Target, 2-amino-4-hydroxy-6-hydroxymethyldihydropteridine pyrophosphokinase from Desulfovibrionaceae: MTEAFICLGSNLGNPEQNLTDALERIENEEGIRIKTLSSVYFTEPQNVKEQPWFANRVACLECDEHLSATELLKILLRIEIELGRDRSGAAVRFGPRMIDLDILFFGQDVVTSELLTLPHPRMTERAFVLVPLAEIASDMALPGKKILVREALNALSYRVDGQKIWQDE

Starting design, a 79-residue minibinder: DDDRREEFRDEREFRFYLKIILYIIFELEEDIERREDGKEKNDKSAKMKAKANMLIKILKALMKAFLGYYRDRRFDKDR

In silico complex, binder last:
Amino acid sequence: MTEAFICLGSNLGNPEQNLTDALERIENEEGIRIKTLSSVYFTEPQNVKEQPWFANRVACLECDEHLSATELLKILLRIEIELGRDRSGAAVRFGPRMIDLDILFFGQDVVTSELLTLPHPRMTERAFVLVPLAEIASDMALPGKKILVREALNALSYRVDGQKIWQDE
Amino acid sequence: DDDRREEFRDEREFRFYLKIILYIIFELEEDIERREDGKEKNDKSAKMKAKANMLIKILKALMKAFLGYYRDRRFDKDR
């Protein structure tokens, strides 16, 4: 019913496995179905060269009519928390994040609230979002804007080689 | 290099705690909405709901003030 686009990201532990684990949890959620997945892309850290490369992927989700953008955010937060806890095992220990799950946009919703802004306010600045998004939705108009995904991507200074992304500051 | 790695780890852990707080805020809002559909309306219940709503508003304002828009911080990980 409602199409939502999310960005999955990880640069800790086994990043590709973290993306897979998150997608499995999302697929098991009632009222959500994964419709389309981009390839996995790897982005060079810009400001700290010693950081591991980020693995990123974009997914198109099909959400039931009862599932709002806020409910999706809550579900994604729970999954992030669950995957973060699996590192510690027995005690409540909050280690480094295994996975980041960000909503890029939710249908045509334009939201400005204290806890949620849609479309994501910085998505058009990041090649690690727009490259995978363009793979699956190049001709889509960004909600609330008069620009296509491919046009937003073309405005960035970036380079792609295979699945590797470099972006100029 | 070790100092920079520890700074990134501390920031990631802090953002993870904020995600847990955000999740708790959503759970509290849902609980309040369910109780508004409940039956009992009395002076103590109404004051408790108002107090809970005020606490949620304060928590949201604090999160916004300290981190800007909470969701924007997720894209800073590539810095």

The binder's first helix lies along the target helix carrying K74, L77, E80 and I81, and reaches target loops around N11, Q51, F94 and L115. Its second helix approaches target R122 and R126. All structures and outcomes here are a model's predictions, plausible but unverified by experiment.

Each trial makes substitutions in the binder and is compared with the incumbent, the best design so far.

Trial 1. Is predicted binding impaired by K19→Y?

Result: Yes, impaired. Binder K19, in the first helix, lies against target L77 and E80 and forms salt bridges with E80 and D100. Tyrosine is bulky and uncharged, probably a poor match for these acids, although the variant's placement is too uncertain to describe its contacts.

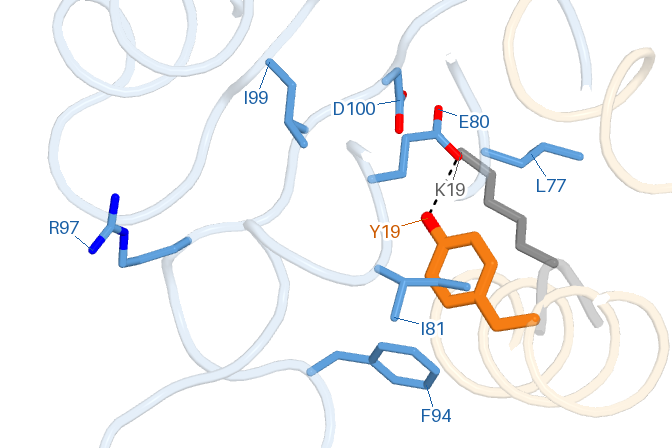
K19→Y near target E80 and D100, with the old side chain gray, the new one orange and target residues blue. Only one of the repeated predictions is pictured each time, with dashes for its possible hydrogen bonds; the text follows the consensus of the predictions, so the two can differ.

Trial 2. Is the F75→T variant's predicted binding stronger or weaker?

Result: Neither; about equal. Neither residue makes lasting contact with the target from this second-helix position. The binder repositions and its K60 leaves target L115, at no evident cost. The starting design stays.

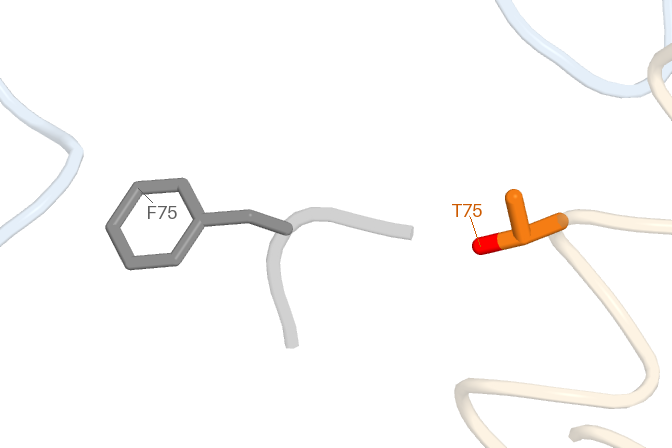
F75→T, old binder overlaid on the new pose, with no target residue close enough to draw.

Trial 3. Does D78→L raise, lower or preserve predicted binding?

Result: Raises it. D78, in the binder's tail, only grazes target N47 and F54, and leucine finds no settled partner. The binder moves and its K60 gains a salt bridge to target E114, but the leucine's own contacts do not explain the gain. This variant becomes the incumbent.

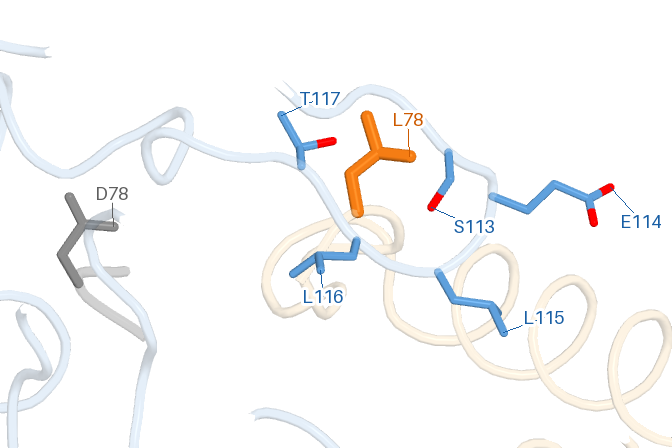
D78→L near target E114, L115 and L116, old binder overlaid on the new pose.

Trial 4. Which direction does predicted affinity move with D76→Q?

Result: Nowhere; it stays about level. Binder D76, late in the second helix, forms a salt bridge with target R122, while neutral glutamine holds no contact. That bridge seems to matter little in this pose. The incumbent stands.

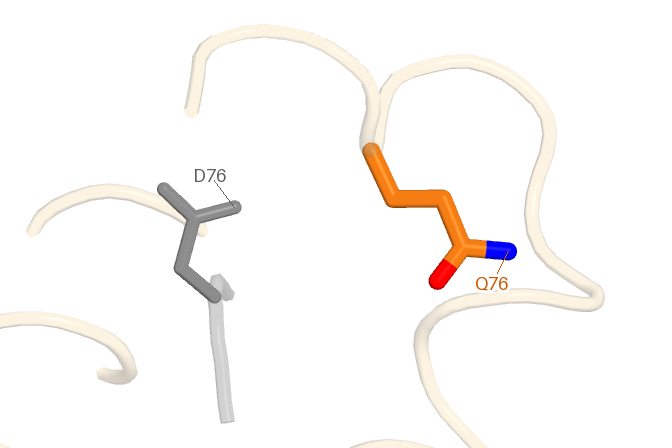
D76→Q, old binder overlaid on the new pose, with no target residue close enough to draw.

Trial 5. Would F8→R, L22→R and K77→T change how the binder is expected to bind?

Result: Yes, it is predicted to bind more strongly. In the first helix, R8 trades phenylalanine's packing against target V48, E50 and Q51 for a salt bridge to E50. Binder R22 keeps leucine's contact with target L77, adds L73 and hydrogen-bonds to the L115 backbone, as suits a long side chain with a polar tip.

In the tail, T77 gains a backbone hydrogen bond to target R126, and binder L78 now meets target V129. No substitution can take sole credit, and all are carried forward.

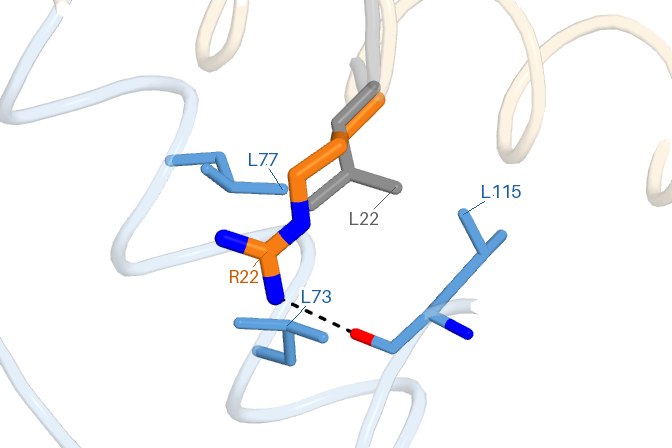
L22→R among target L73, L77 and L115.

Trial 6. Does E30→M impair predicted binding?

Result: Yes, it does. Binder E30, in the first helix, forms a salt bridge with target K74. Methionine touches target E71 and K74 but cannot pair with a charge, which probably explains the decline. Binder K60 also loses its packing against target E114.

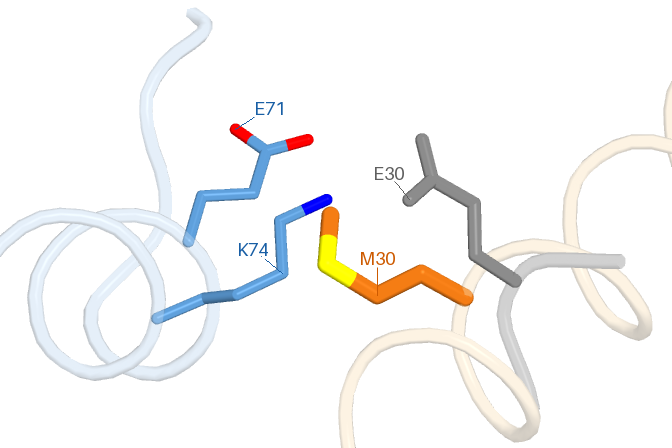
E30→M beside target E71 and K74.

Trial 7. Pick the word for predicted binding with R22→M, F26→K and L78→R: stronger or weaker?

Result: Weaker, by a wide margin, and the model cannot place the variant reliably. Methionine lacks the polar tip that binder R22 offers the target L115 backbone. Lysine replaces a ring nestled among target T70, L73, K74, L77 and L115. Arginine replaces a leucine now resting against target D102, H120, F128 and V129. Putting charges into these partly nonpolar patches may be costly, but the effects cannot be separated.

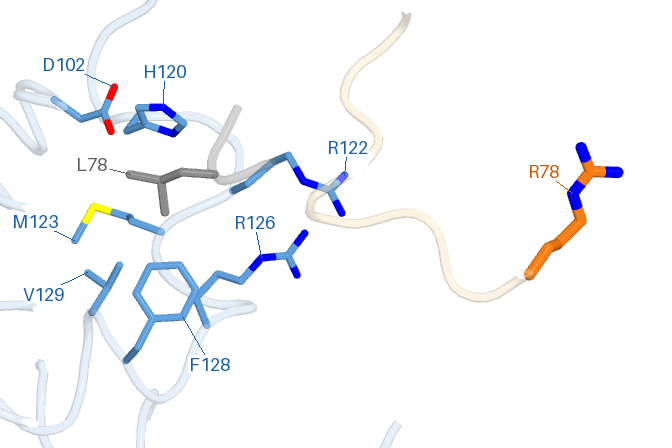
L78→R near target H120, F128 and V129, with the variant overlaid on the earlier pose.

Trial 8. Do R8→L, F26→L and R73→Y raise, lower or preserve predicted binding?

Result: They raise it. Binder L8 gives up the salt bridge to target E50 and rests against V48 and Q51. Binder L26 keeps target L73, K74 and L115 but no longer reaches T70 or L77, so an aromatic ring appears unnecessary here. Position 73, in the binder's second helix, has no regular partner before or after. The source of the gain is unclear, and the whole set joins the incumbent.

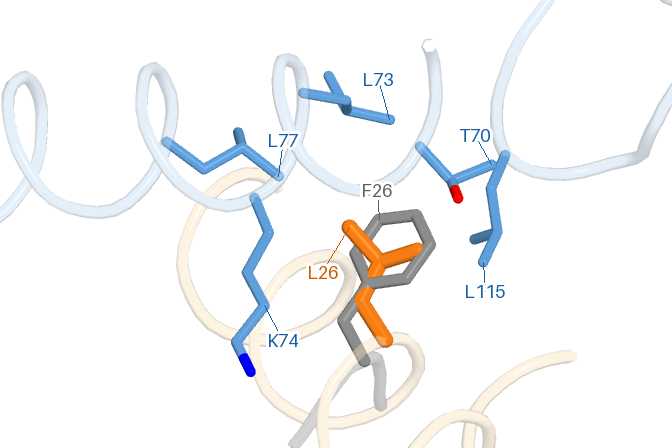
F26→L among target L73, K74 and L115.

Trial 9. Which way does predicted affinity move with K19→L?

Result: Downward. Leucine touches target E80 and I81 but forfeits lysine's salt bridges to E80 and D100. Together with the tyrosine trial, this suggests that nonpolar contact cannot replace the positive charge.

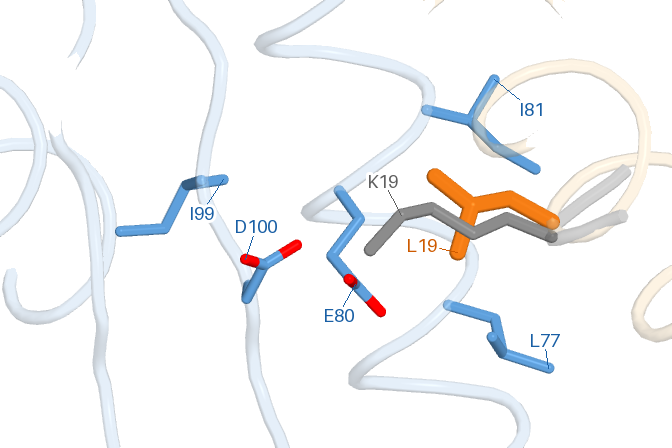
K19→L near target E80, I81 and D100.

Trial 10. Would Y23→F and L78→I leave predicted binding any different from the incumbent's?

Result: No, essentially no different. In the first helix, F23 covers target K74, L77, R78 and I81 just as tyrosine does, so the hydroxyl looks dispensable. Binder I78 loses leucine's contacts with target C7, H120, F128 and V129 and only brushes R126. The contacts do not explain why this costs so little. Neither substitution is kept.

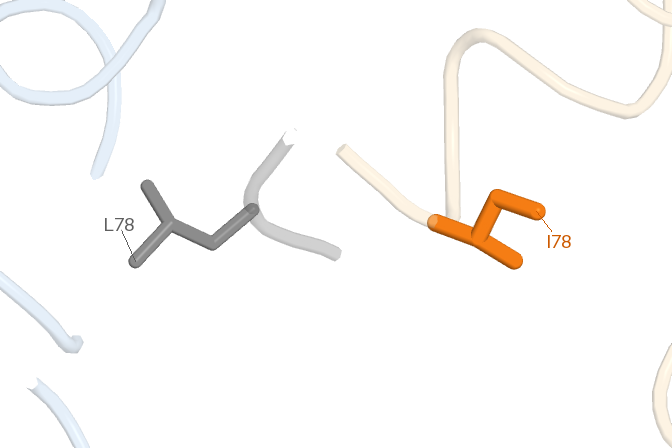
L78→I, old binder overlaid on the new pose, with no target residue close enough to draw.

Trial 11. Is predicted binding impaired by I56→K and R74→D?

Result: Not at all; it is enhanced. Both second-helix positions previously lack a consistent partner. Binder K56 only skims target E114, but binder D74 forms a salt bridge with target R122 and a backbone hydrogen bond to R126. An acid plausibly suits this basic patch better than arginine, though the substitution is not tested alone.

The binder also resettles: its R9, R12 and Y73 gain contacts with target F94, N11 and V48 respectively, while its K60 leaves target E114. Both substitutions are carried forward.

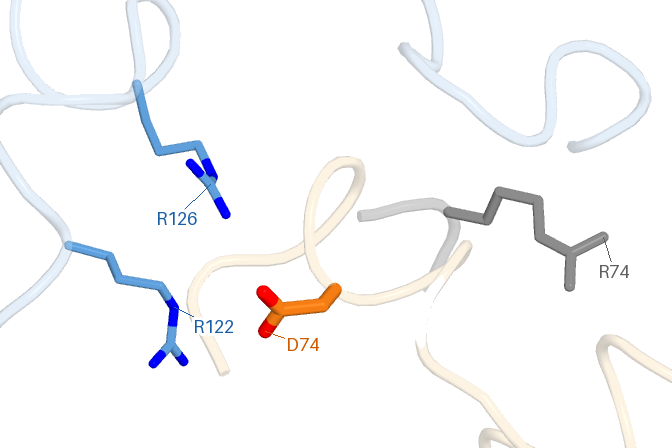
R74→D beside target R122 and R126, old binder overlaid on the new pose.

Trial 12. With L8→E, K60→R and D76→Q, is predicted binding stronger or weaker?

Result: Weaker. In the incumbent, binder D76 now sits against target P45, Q46, N47 and F54, hydrogen-bonding to Q51 and the backbone of Q46, N47 and V48. Glutamine ends up by target L116, T117 and H120 instead. Binder E8 hydrogen-bonds to target Q51 but loses L12, and binder R60 pairs with target E114. As the binder moves, its R12 loses hydrogen bonds to target N11 and Q51. This trial cannot apportion the blame.

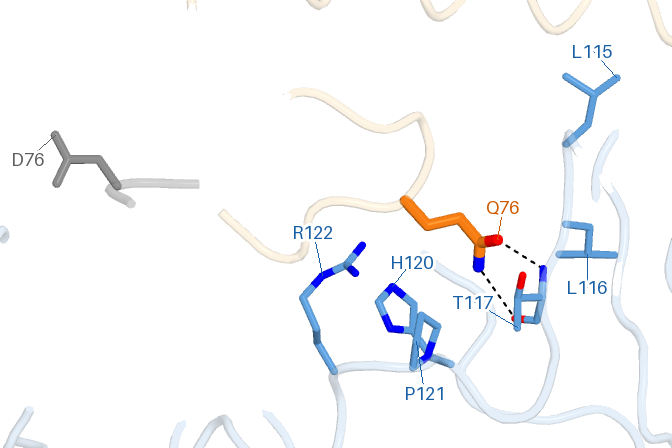
D76→Q near target L116, T117 and H120, old binder overlaid on the new pose.

Trial 13. Does R12→H raise, lower or preserve predicted binding?

Result: Lowers it. Binder R12, in the first helix, hydrogen-bonds to target N11 and Q51. Histidine keeps the N11 bond and adds packing against target F94 and M98, but loses Q51, probably because it is too short to span both partners. Binder D76 also loses its packing against target Q46.

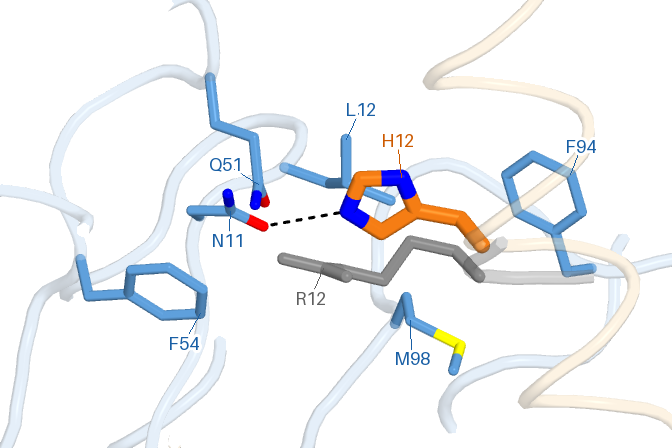
R12→H among target N11, Q51, F94 and M98.

Trial 14. Where does predicted affinity go with R4→N, R5→K and K19→S?

Result: Sharply downward. Near the start of the first helix, N4 loses arginine's salt bridge to target E50, and K5 loses its contact with target F94. Binder S19 hydrogen-bonds to target E80 and R97 but cannot make lysine's salt bridges. The binder shifts and its R12 takes over target D100. The decline fits a need for charge at position 19, though the other losses may contribute.

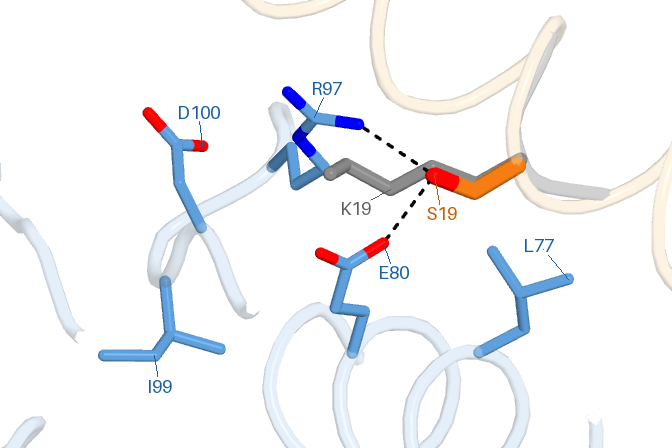
K19→S near target E80, R97 and D100.

Trial 15. Would K19→S, M63→R and D76→Q alter predicted binding?

Result: Yes, the variant is expected to bind far more weakly. Binder S19 again trades salt bridges for hydrogen bonds, and binder Q76 again leaves the target's Q46 loop for L116, T117 and H120. Position 63, in the second helix, stays clear of the target. Losing both polar anchors, with the binder displaced, is the likely cause.

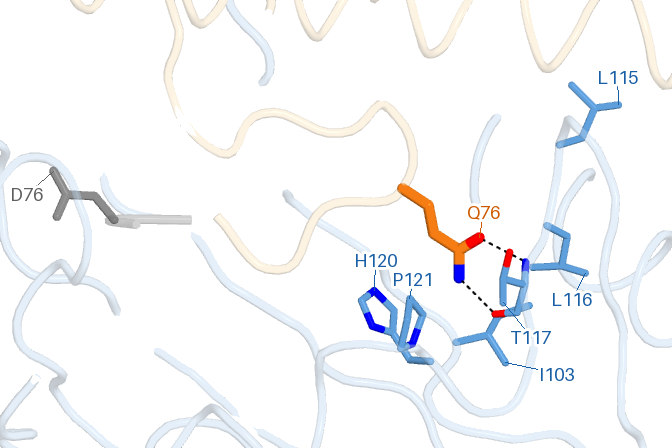
D76→Q near target L116, T117 and H120, old binder overlaid on the new pose.

Trial 16. Is predicted binding impaired by D76→Q alone?

Result: Yes, impaired. Glutamine touches target F54 and F128 but makes none of aspartate's hydrogen bonds, and binder R12 loses its bond to target N11. A short carboxylate is well suited to accepting bonds from backbone NH groups. The same substitution is neutral in trial 4, probably because D76 does not occupy this loop in that design.

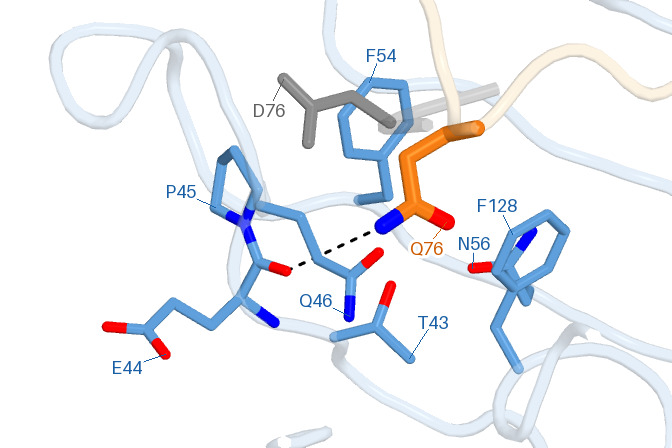
D76→Q near target Q46, F54 and F128.

Trial 17. Stronger or weaker: which describes predicted binding with K60→R, D72→G and D76→Q?

Result: Weaker. Binder R60 forms a salt bridge with target E114, while G72 gives up aspartate's faint contact with target N47 and V48 and may loosen the second helix. The binder shifts, leaving its Q76 just skirting target H120 and P121. The new bridge apparently cannot offset the lost loop contacts.

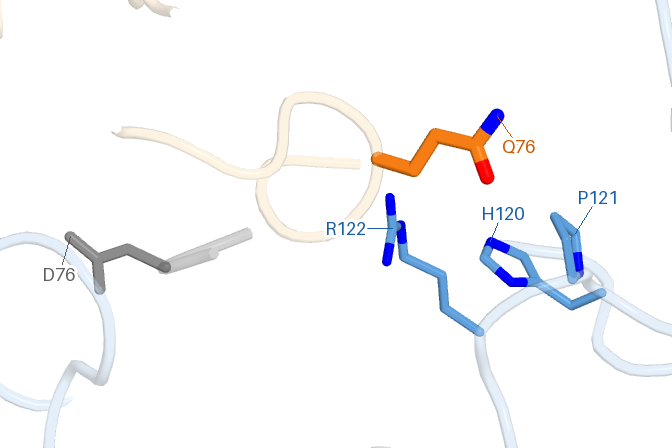
D76→Q near target H120, P121 and R122, old binder overlaid on the new pose.

Trial 18. Does K60→R alone raise, lower or preserve predicted binding?

Result: Lowers it. Binder K60 has no stable partner, whereas arginine forms a salt bridge with target E114. But the binder moves, bringing its D76 near the like charge of target D102. Binder R4, R12 and Y73 lose contacts with target E50, N11 and Q51 respectively. The added bridge seems to come at the expense of a better overall fit.

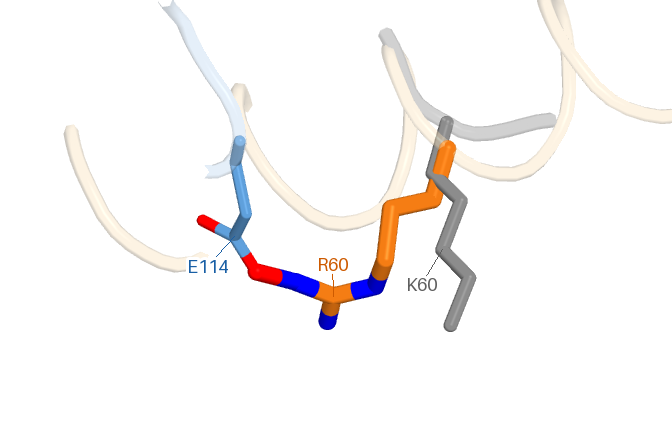
K60→R beside target E114.

The best design comes from trial 11: DDDRREELRDEREFRFYLKIIRYIILELEEDIERREDGKEKNDKSAKMKAKANMLKKILKALMKAFLGYYRDYDFDTLR

It carries F8→L, L22→R, F26→L, I56→K, R73→Y, R74→D, K77→T and D78→L. Its interface is modelled with confidence, and it is predicted to bind far better than the starting design.

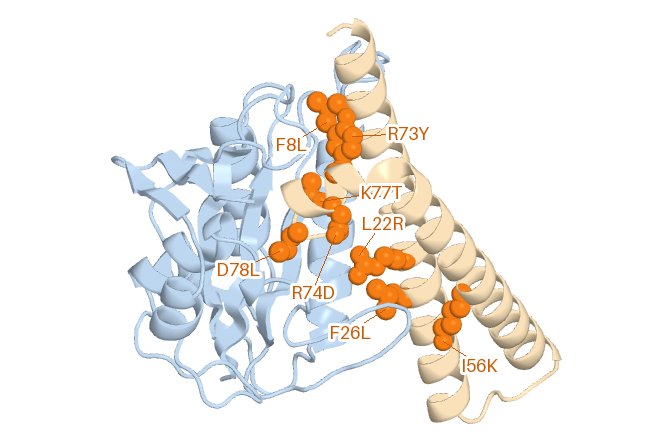
The final complex, target pale blue and binder pale orange, with side chains that differ from the start as orange spheres.

Along the binder's first helix, the predictions favor lysine at 19 for target E80 and D100, an acid at 30 for target K74, and arginine at 12 to span target N11 and Q51. Single substitutions support each of these. With less direct evidence, they favor an aromatic ring at binder 23 over target L77 and I81, leucine at 26 against target L73 and L115, and arginine at 22 reaching the L115 backbone.

At the binder's far end, they favor aspartate at 76 for the target's Q46 loop and, less certainly, aspartate at 74 for target R122. Leucine at binder 78 fits against target F128 and V129, though isoleucine appears tolerated. The changes to avoid are removing the charge at binder 19 or 30, shortening the side chain at 12, giving 76 a glutamine once it sits in the loop, and adding a salt bridge, as with arginine at 60, that draws the binder away from its other contacts.